The target is a MerR family transcriptional regulator from Streptomyces.

Target sequence: MGKPASRLLSGARVGELTQLHGVTLGKLVKEGFLRRDENRRYTGVELICARALAALGTRASKAEADRDRRAVETIRRALEDGKITATTDLVVAQDQDFMTLTHTQGQRLDATFHLRDYMVLGVGAWLTEYQQREPQAFEVNALIAAA

Starting binder sequence: SDDAEDAENDRRFAKARRIYAKVAELKKRPDFDQAKYDEAMHKPPDLGTYRVRVEDGKIPVTGEASVEAVVDEAYNAAKKLAKAFGLEELLDED

In silico complex, binder last:
């Protein structure tokens, strides 16, 4: 069923929450970064993925596009598996093929101490914020339906 | 001055990374005390979303964290590790 107990988010609402323009959201779906249902609605998981894409910025190469798809899929899987907590970050190296979830200060420092160019994506902080603002978009049944 | 502050940030960050490298060597030992490490590194991070580049000893940071915040976090964590693992002499190095 495509109608979970939650309310799926419109593209306009996702754009408002992530600062992405609606044309950009449609392009991101077309290019395989985001998913939406037949009514052009998004789950809370896809809201977090969209926020990550906003932070990663525009892609100048196929390699950057492939990296960003993997980052989004890593986030999506972790959210679906219940592995994201308030302190979870995703570390994404910018100059090599490496990314990892970290849940503590020690894990993040371990992951980054030898890297020369990396992003830290505060996915746990985003989840905390968006669950408060749009709690129905994060119910378990909604997450399953969007797959 | 801004130049003096930048140089101090660079020095502290480099020192932190040297301490982390020594702890990484200790992690290879079968008797490494993971509980002691976890206790020293317990504090949850709250720097948000940001990018760090390390080039020629400089540390440009963009996003929600400042250079100072990133350096402070790394250095303060390195001090806790140095105390926990008996590496305080590395804090006094150049």
């Amino acid at each position: 069923m495509g109608k979970p107990a939650s309310r799926l988010l419109s593209g306009a609402r996702v754009g408002e929450l992530t600062q992405l323009h609606g044309v950009t959201l449609g392009k991101l779906v077309k290019e395989g970064f985001l998913r939406r249902d037949e009514n052009r609605r998004y789950t809370g998981v896809e809201l977090i993925c969209a926020r990550a894409l906003a932070a990663l910025g525009t892609r100048a190469s196929k390699a950057e596009a492939d990296r960003d798809r993997r980052a989004v899929e890593t986030i999506r899987r972790a959210l679906e598996d219940g592995k994201i907590t308030a302190t979870t970050d995703l570390v994404v190296a910018q100059d090599q093929d490496f990314m990892t979830l970290t849940h503590t200060q020690g894990q993040r420092l371990d992951a980054t101490f030898h890297l020369r160019d990396y992003m830290v994506l505060g996915v746990g902080a985003w989840l905390t914020e968006y669950q408060q603002r749009e709690p129905q978009a994060f119910e378990v049944n909604a997450l399953i339906a969007a797959a | 001055s801004d130049d003096a502050e930048d140089a101090e940030n660079d020095r502290r960050f480099a020192k932190a990374r040297r301490i982390y490298a020594k702890v990484a060597e200790l992690k290879k030992r079968p008797d490494f005390d993971q509980a002691k490490y976890d206790e020293a590194m317990h504090k949850p991070p709250d720097l948000g979303t940001y990018r760090v580049r390390v080039e020629d000893g400089k540390i440009p940071v963009t996003g929600e964290a400042s250079v100072e915040a990133v350096v402070d976090e790394a250095y303060n964590a390195a001090k806790k590790l140095a105390k926990a693992f008996g590496l305080e002499e590395l804090l006094d190095e150049d």

All structures and binding effects described here are computed predictions, not experimental measurements.

## Step 1: Pro45

What happens when the binder's loop residue Pro45 changes to Ala?

The change is predicted to be neutral, so the starting design remains the baseline, the best design so far. Proline rests against the target's Thr87 and Thr104, while alanine only grazes Asp89, Gln105 and Arg108. A new salt bridge between binder Glu64 and target Arg51 may offset the lost packing.

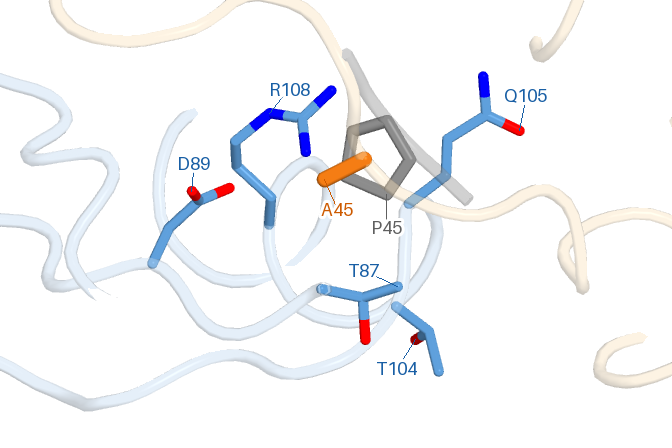
Pro45 to Ala, with the old side chain gray, the new one orange, and target residues Thr87, Asp89, Thr104, Gln105 and Arg108 blue. Only one of the repeated predictions is pictured each time, with dashes for its possible hydrogen bonds; some don't hold up in repeat predictions, and the text doesn't count them.

## Step 2: Lys27 and Val54

How does the binder fare with Lys27 to Arg in helix 1 and Val54 to Asp in strand 1?

It underperforms the baseline in silico. Arg27 keeps the salt bridge to target Asp110, and Asp54 keeps the backbone hydrogen bond to target Arg116 while also leaning against that residue. These contacts do not explain the decline.

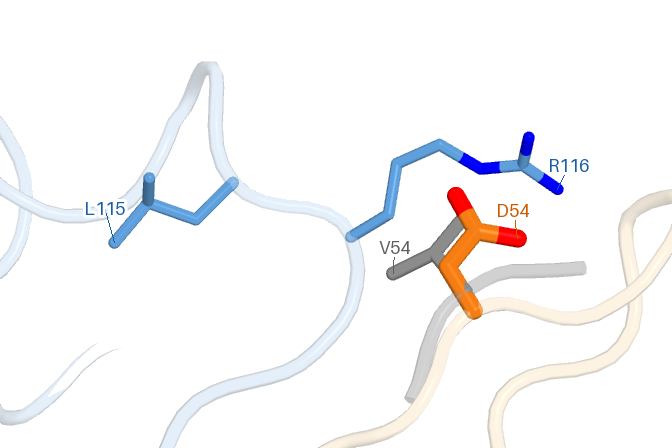
Val54 to Asp beside target Leu115 and Arg116.

## Step 3: Glu73

What does Glu73 to Leu do in the binder's third helix?

This variant is expected to be a weaker binder. Leucine still touches target Gln105 and adds a backbone hydrogen bond to it, but cannot replace glutamate's salt bridge with target Arg108. Binder Tyr50 also loses its hydrogen bond to that arginine, whose positive charge is probably left less well satisfied.

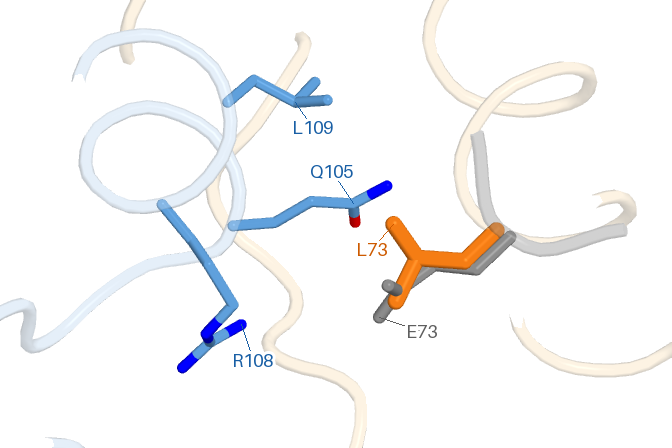
Glu73 to Leu with target Gln105, Arg108 and Leu109.

## Step 4: Ala21 and Tyr50

What if the binder takes Ala21 to His in helix 1 and Tyr50 to His in strand 1?

The pair performs about level with the baseline in silico and is not kept. Position 21 only brushes target Phe113 either way. His50 loses the hydrogen bond to target Arg108 but preserves both backbone pairing and side-chain contact with Val120, suggesting that a ring matters more here than tyrosine's hydroxyl.

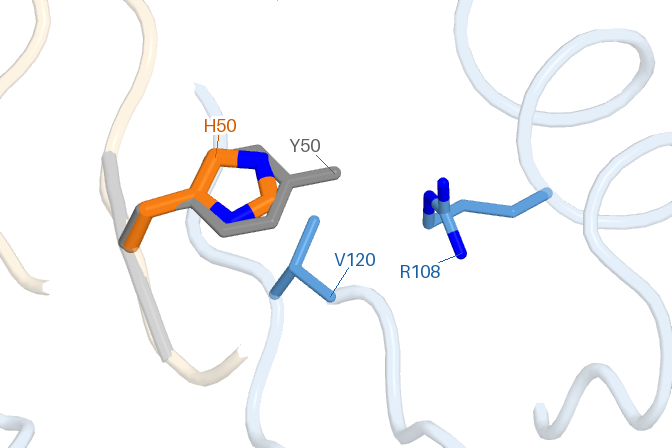
Tyr50 to His near target Arg108 and Val120.

## Step 5: Arg51 and Ala74

How do the binder changes Arg51 to Phe in strand 1 and Ala74 to Leu in helix 3 turn out?

Together they are predicted to be deleterious. Phe51 retains contact with the target's Gln94 and Met119 and adds Tyr118, but gives up the salt bridge to Asp117. Leu74 reaches target Leu109, where alanine has no lasting contact. The lost charge pair may outweigh the added hydrophobic contact, though neither change is tested alone.

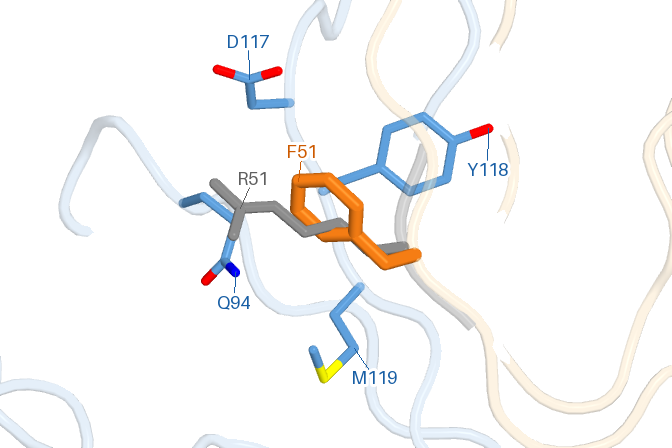
Binder Arg51 to Phe among target Gln94, Asp117, Tyr118 and Met119.

## Step 6: Pro45 and Tyr50

What follows from Pro45 to Ser in the binder's loop and Tyr50 to Asp in its first strand?

The result is expected to be a much weaker binder. Ser45 trades proline's packing for a hydrogen bond to target Arg108. Asp50 keeps its backbone pairing with target Val120 but loses both the side-chain contact there and the bond to Arg108. Farther away, binder Arg17, Tyr37 and Met41 also lose contacts. Since Ala45 and His50 appear tolerated, a plausible cause is replacing a ring with a short, charged group beside a hydrophobic valine.

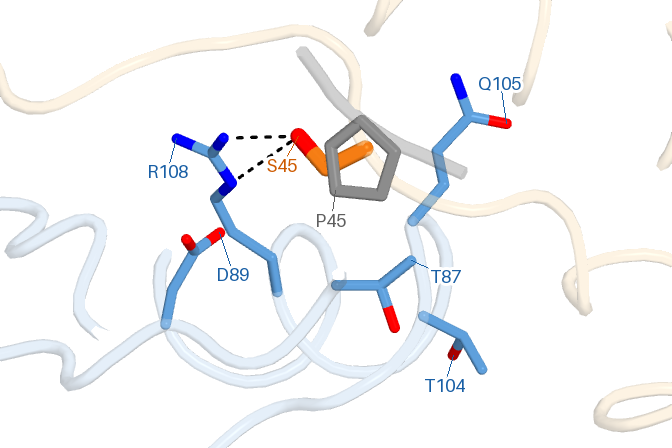
Pro45 to Ser with target Thr87, Asp89, Thr104, Gln105 and Arg108.

## Step 7: Pro60

What is the effect of Pro60 to Thr in the binder's second strand?

The variant outperforms the starting design in silico and becomes the baseline. Neither residue holds a contact with the target, but binder Ala24 now meets target Phe113, and binder Glu64 forms a salt bridge with target Arg51. The benefit may be indirect: threonine suits a strand and supplies the backbone NH that proline lacks.

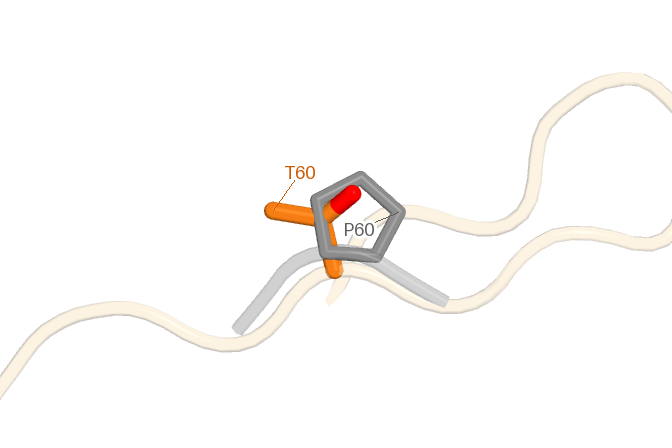
Pro60 to Thr, with no target residue close enough to be drawn.

## Step 8: Tyr20 and Thr49

How does the binder respond to Tyr20 to Lys in helix 1 and Thr49 to Tyr in the loop before strand 1?

In silico, it underperforms the baseline. Lys20 stays against the target's Leu109 and Phe113 and adds a salt bridge to Asp110. Tyr49 keeps target Leu121 and Trp126 and extends to the target's Arg51, Ala55 and Met119, but loses threonine's hydrogen bond to the Gly122 backbone. With so much contact gained, the cause of the decline is unclear.

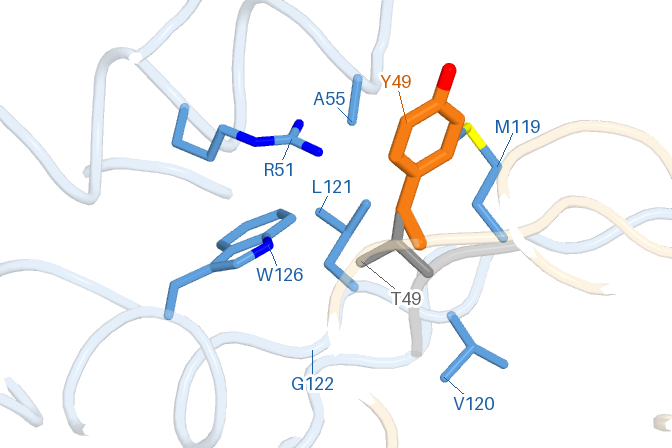
Thr49 to Tyr with target Arg51, Ala55, Met119, Leu121, Gly122 and Trp126.

## Step 9: Tyr20 and Thr49 again

What about Tyr20 to Asp and Thr49 to Ile at the same binder positions?

This combination is predicted to be neutral, and the baseline stands. Asp20 touches target Phe113 but not Leu109. Ile49 sits against target Ala55 and Trp126 and also lacks the Gly122 bond, so that loss alone is unlikely to explain the previous step. New contacts from binder Met41 and Pro44 around target Gln105 may compensate.

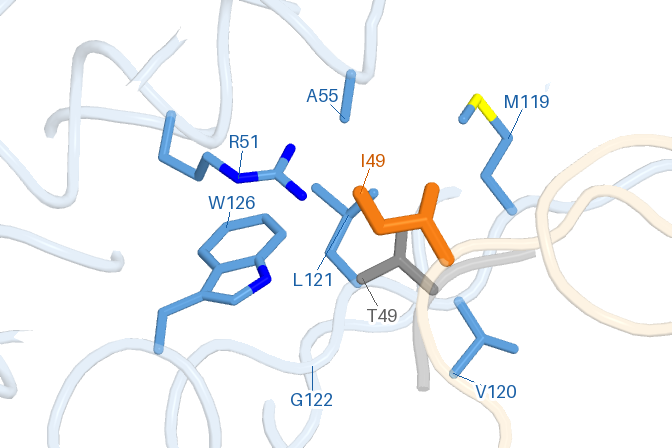
Thr49 to Ile with target Arg51, Ala55, Met119, Leu121, Gly122 and Trp126.

## Step 10: Leu47 and Val54

Where do Leu47 to Val in the loop and Val54 to Ala in strand 1 leave the binder?

It is expected to bind about as well as the baseline, which is retained. Position 47 shifts from a glancing contact with target Arg108 to resting on Ala125. Ala54 preserves the backbone bond to target Arg116, an interaction that needs no large side chain.

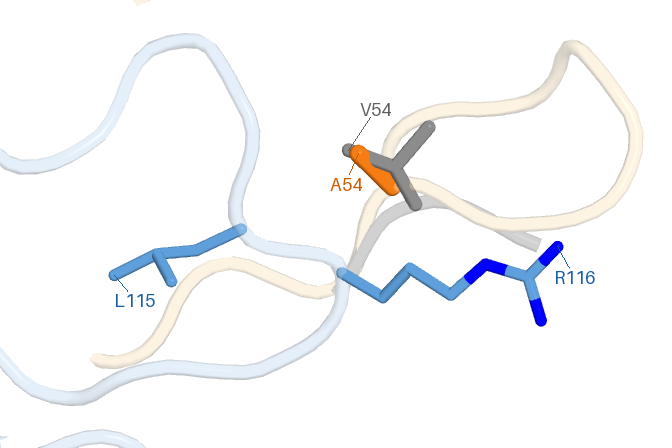
Val54 to Ala beside target Leu115 and Arg116.

## Step 11: Ala40 and His42

What comes of Ala40 to Ile in the binder's second helix and His42 to Ala in the loop after it?

The pair is predicted to be beneficial and joins Thr60 in the baseline. The old residues make no lasting target contact, and the new ones only skim target Gln105, with Ala42 also near Thr104. However, binder Met41 gains a backbone hydrogen bond with Gln105, and binder Pro44 settles against Thr104 and Gln105. The changes may help seat this loop, although similar contacts appear in step 9 without a net gain, and neither change can be credited alone.

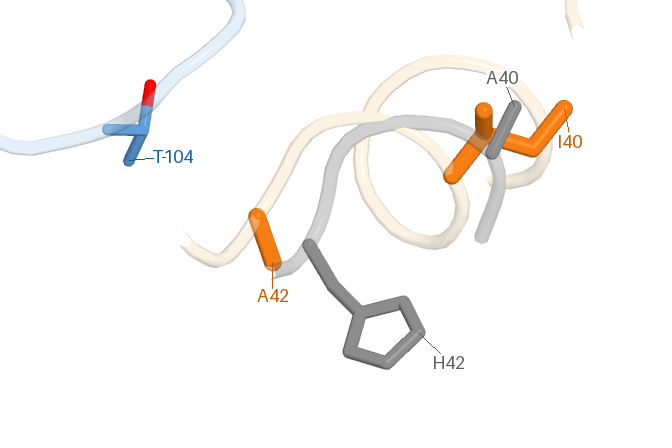
His42 to Ala and Ala40 to Ile near target Thr104.

## Step 12: Met41 and Lys43

How do the neighboring binder changes Met41 to Ile and Lys43 to Met compare?

They underperform the new baseline in silico. Ile41 still lies against target Gln105 and Gly106 but loses its backbone hydrogen bonds to them, while position 43 stays at the fringe of Gln105. Isoleucine branches close to the backbone and may distort the end of helix 2.

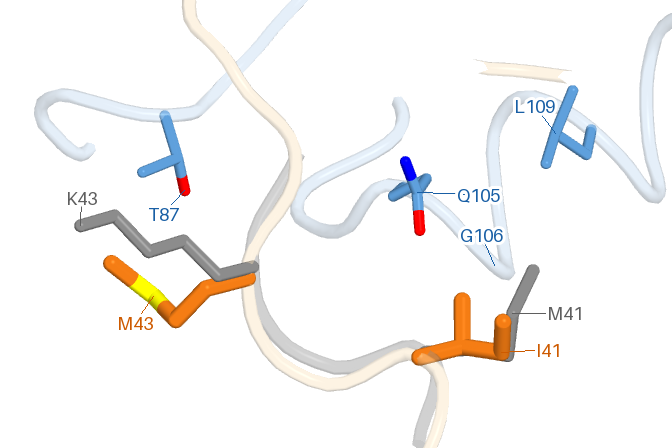
Met41 to Ile and Lys43 to Met with target Thr87, Gln105, Gly106 and Leu109.

## Step 13: Glu64

What happens when the binder's loop residue Glu64 changes to Asp?

The predicted effect is neutral, and Glu64 stays. The shorter side chain loses the salt bridge to target Arg51, while binder Tyr20 gains hydrogen bonds to target Gly106 and Asp110. The bridge may contribute little, or those gains may balance it.

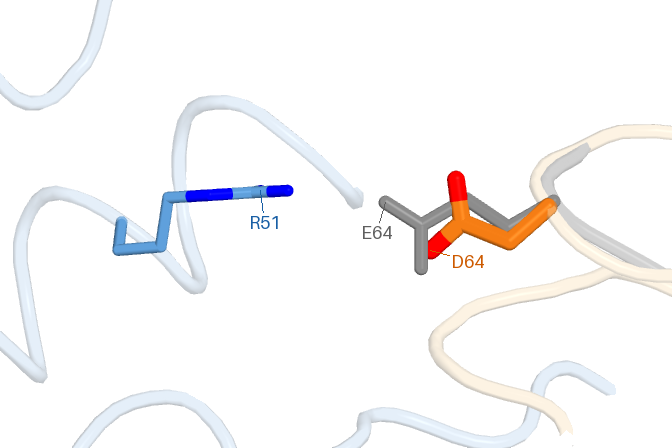
Glu64 to Asp with target Arg51.

## Step 14: Arg51 and Val52

What do Arg51 to Val and Val52 to Gln do in the binder's first strand?

They are predicted to be strongly deleterious. Val51 keeps contact with target Met119 but loses Gln94 and the Asp117 salt bridge. Gln52 maintains backbone pairing and packing with target Tyr118 and adds a hydrogen bond to it. Binder Tyr37, Pro44 and Pro45 also lose contacts. As in step 5, losing the arginine is a likely cause, though the accompanying change may contribute.

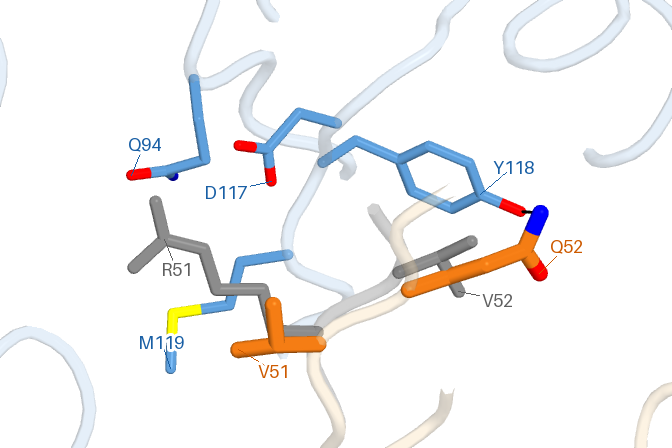
Binder Arg51 to Val and Val52 to Gln with target Gln94, Asp117, Tyr118 and Met119.

## Step 15: Ala77

How does Ala77 to Gly in helix 3 affect the binder?

It roughly matches the baseline in silico and is not carried forward. Alanine lightly touches target Gln105 and Leu109, and glycine only Gln105, so little contact is lost. Binder Lys80 also gains a hydrogen bond to Gln105.

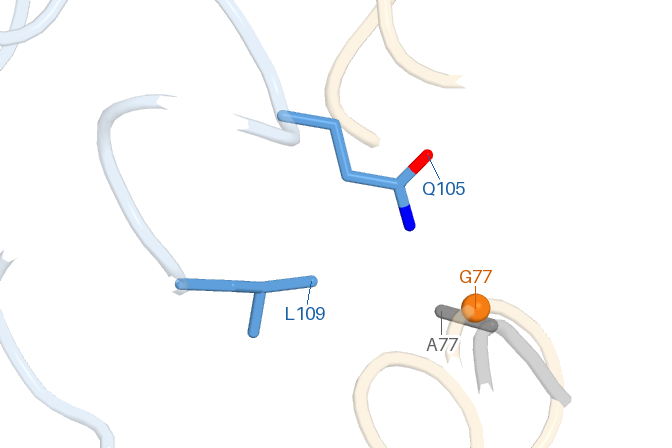
Ala77 to Gly near target Gln105 and Leu109.

## The resulting design

The best design overall carries Ala40 to Ile, His42 to Ala and Pro60 to Thr. Its interface is predicted with confidence, and it is expected to be a much stronger binder than the starting design.

Final binder sequence: SDDAEDAENDRRFAKARRIYAKVAELKKRPDFDQAKYDEIMAKPPDLGTYRVRVEDGKITVTGEASVEAVVDEAYNAAKKLAKAFGLEELLDED

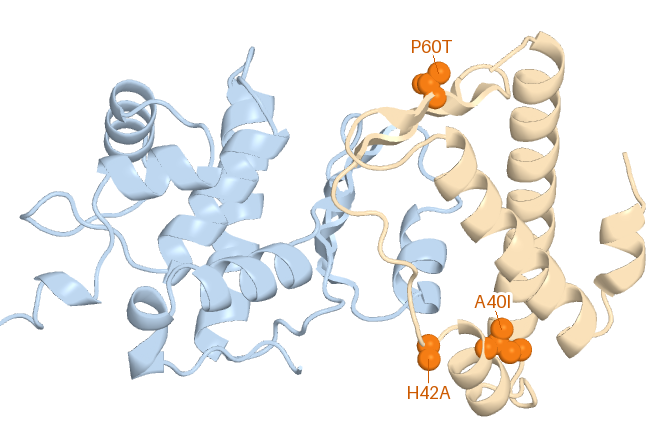
The final complex, with the target pale blue, the binder pale orange, and side chains that differ from the start as orange spheres.

## What does this target want from a binder?

The predictions favor a strand whose positions 50, 52 and 54 pair with the backbone of target Val120, Tyr118 and Arg116. A ring appears to suit binder position 50, while 54 can be small. They also favor complementary charges, with binder Arg51 facing target Asp117 and binder Glu73 facing target Arg108.

In the best model, binder Arg17 bonds to the backbone around target Phe113, whose ring is covered by binder Tyr20 and Ala24. Binder Lys27 and Tyr37 offer polar partners to target Asp110, and binder Thr49 meets target Leu121 and Trp126, though positions 20 and 49 allow some variation. Binder Met41 and Pro44 hold the region around target Gln105. Positions with little or no direct contact matter too: the predictions prefer Thr60 to proline and favor Ile40 together with Ala42.

On the same evidence, much of it from paired changes, it seems best to avoid hydrophobic replacements for binder Arg51 or Glu73 and aspartate at 50 or 54, as well as Ile41 with Met43 and Lys20 with Tyr49.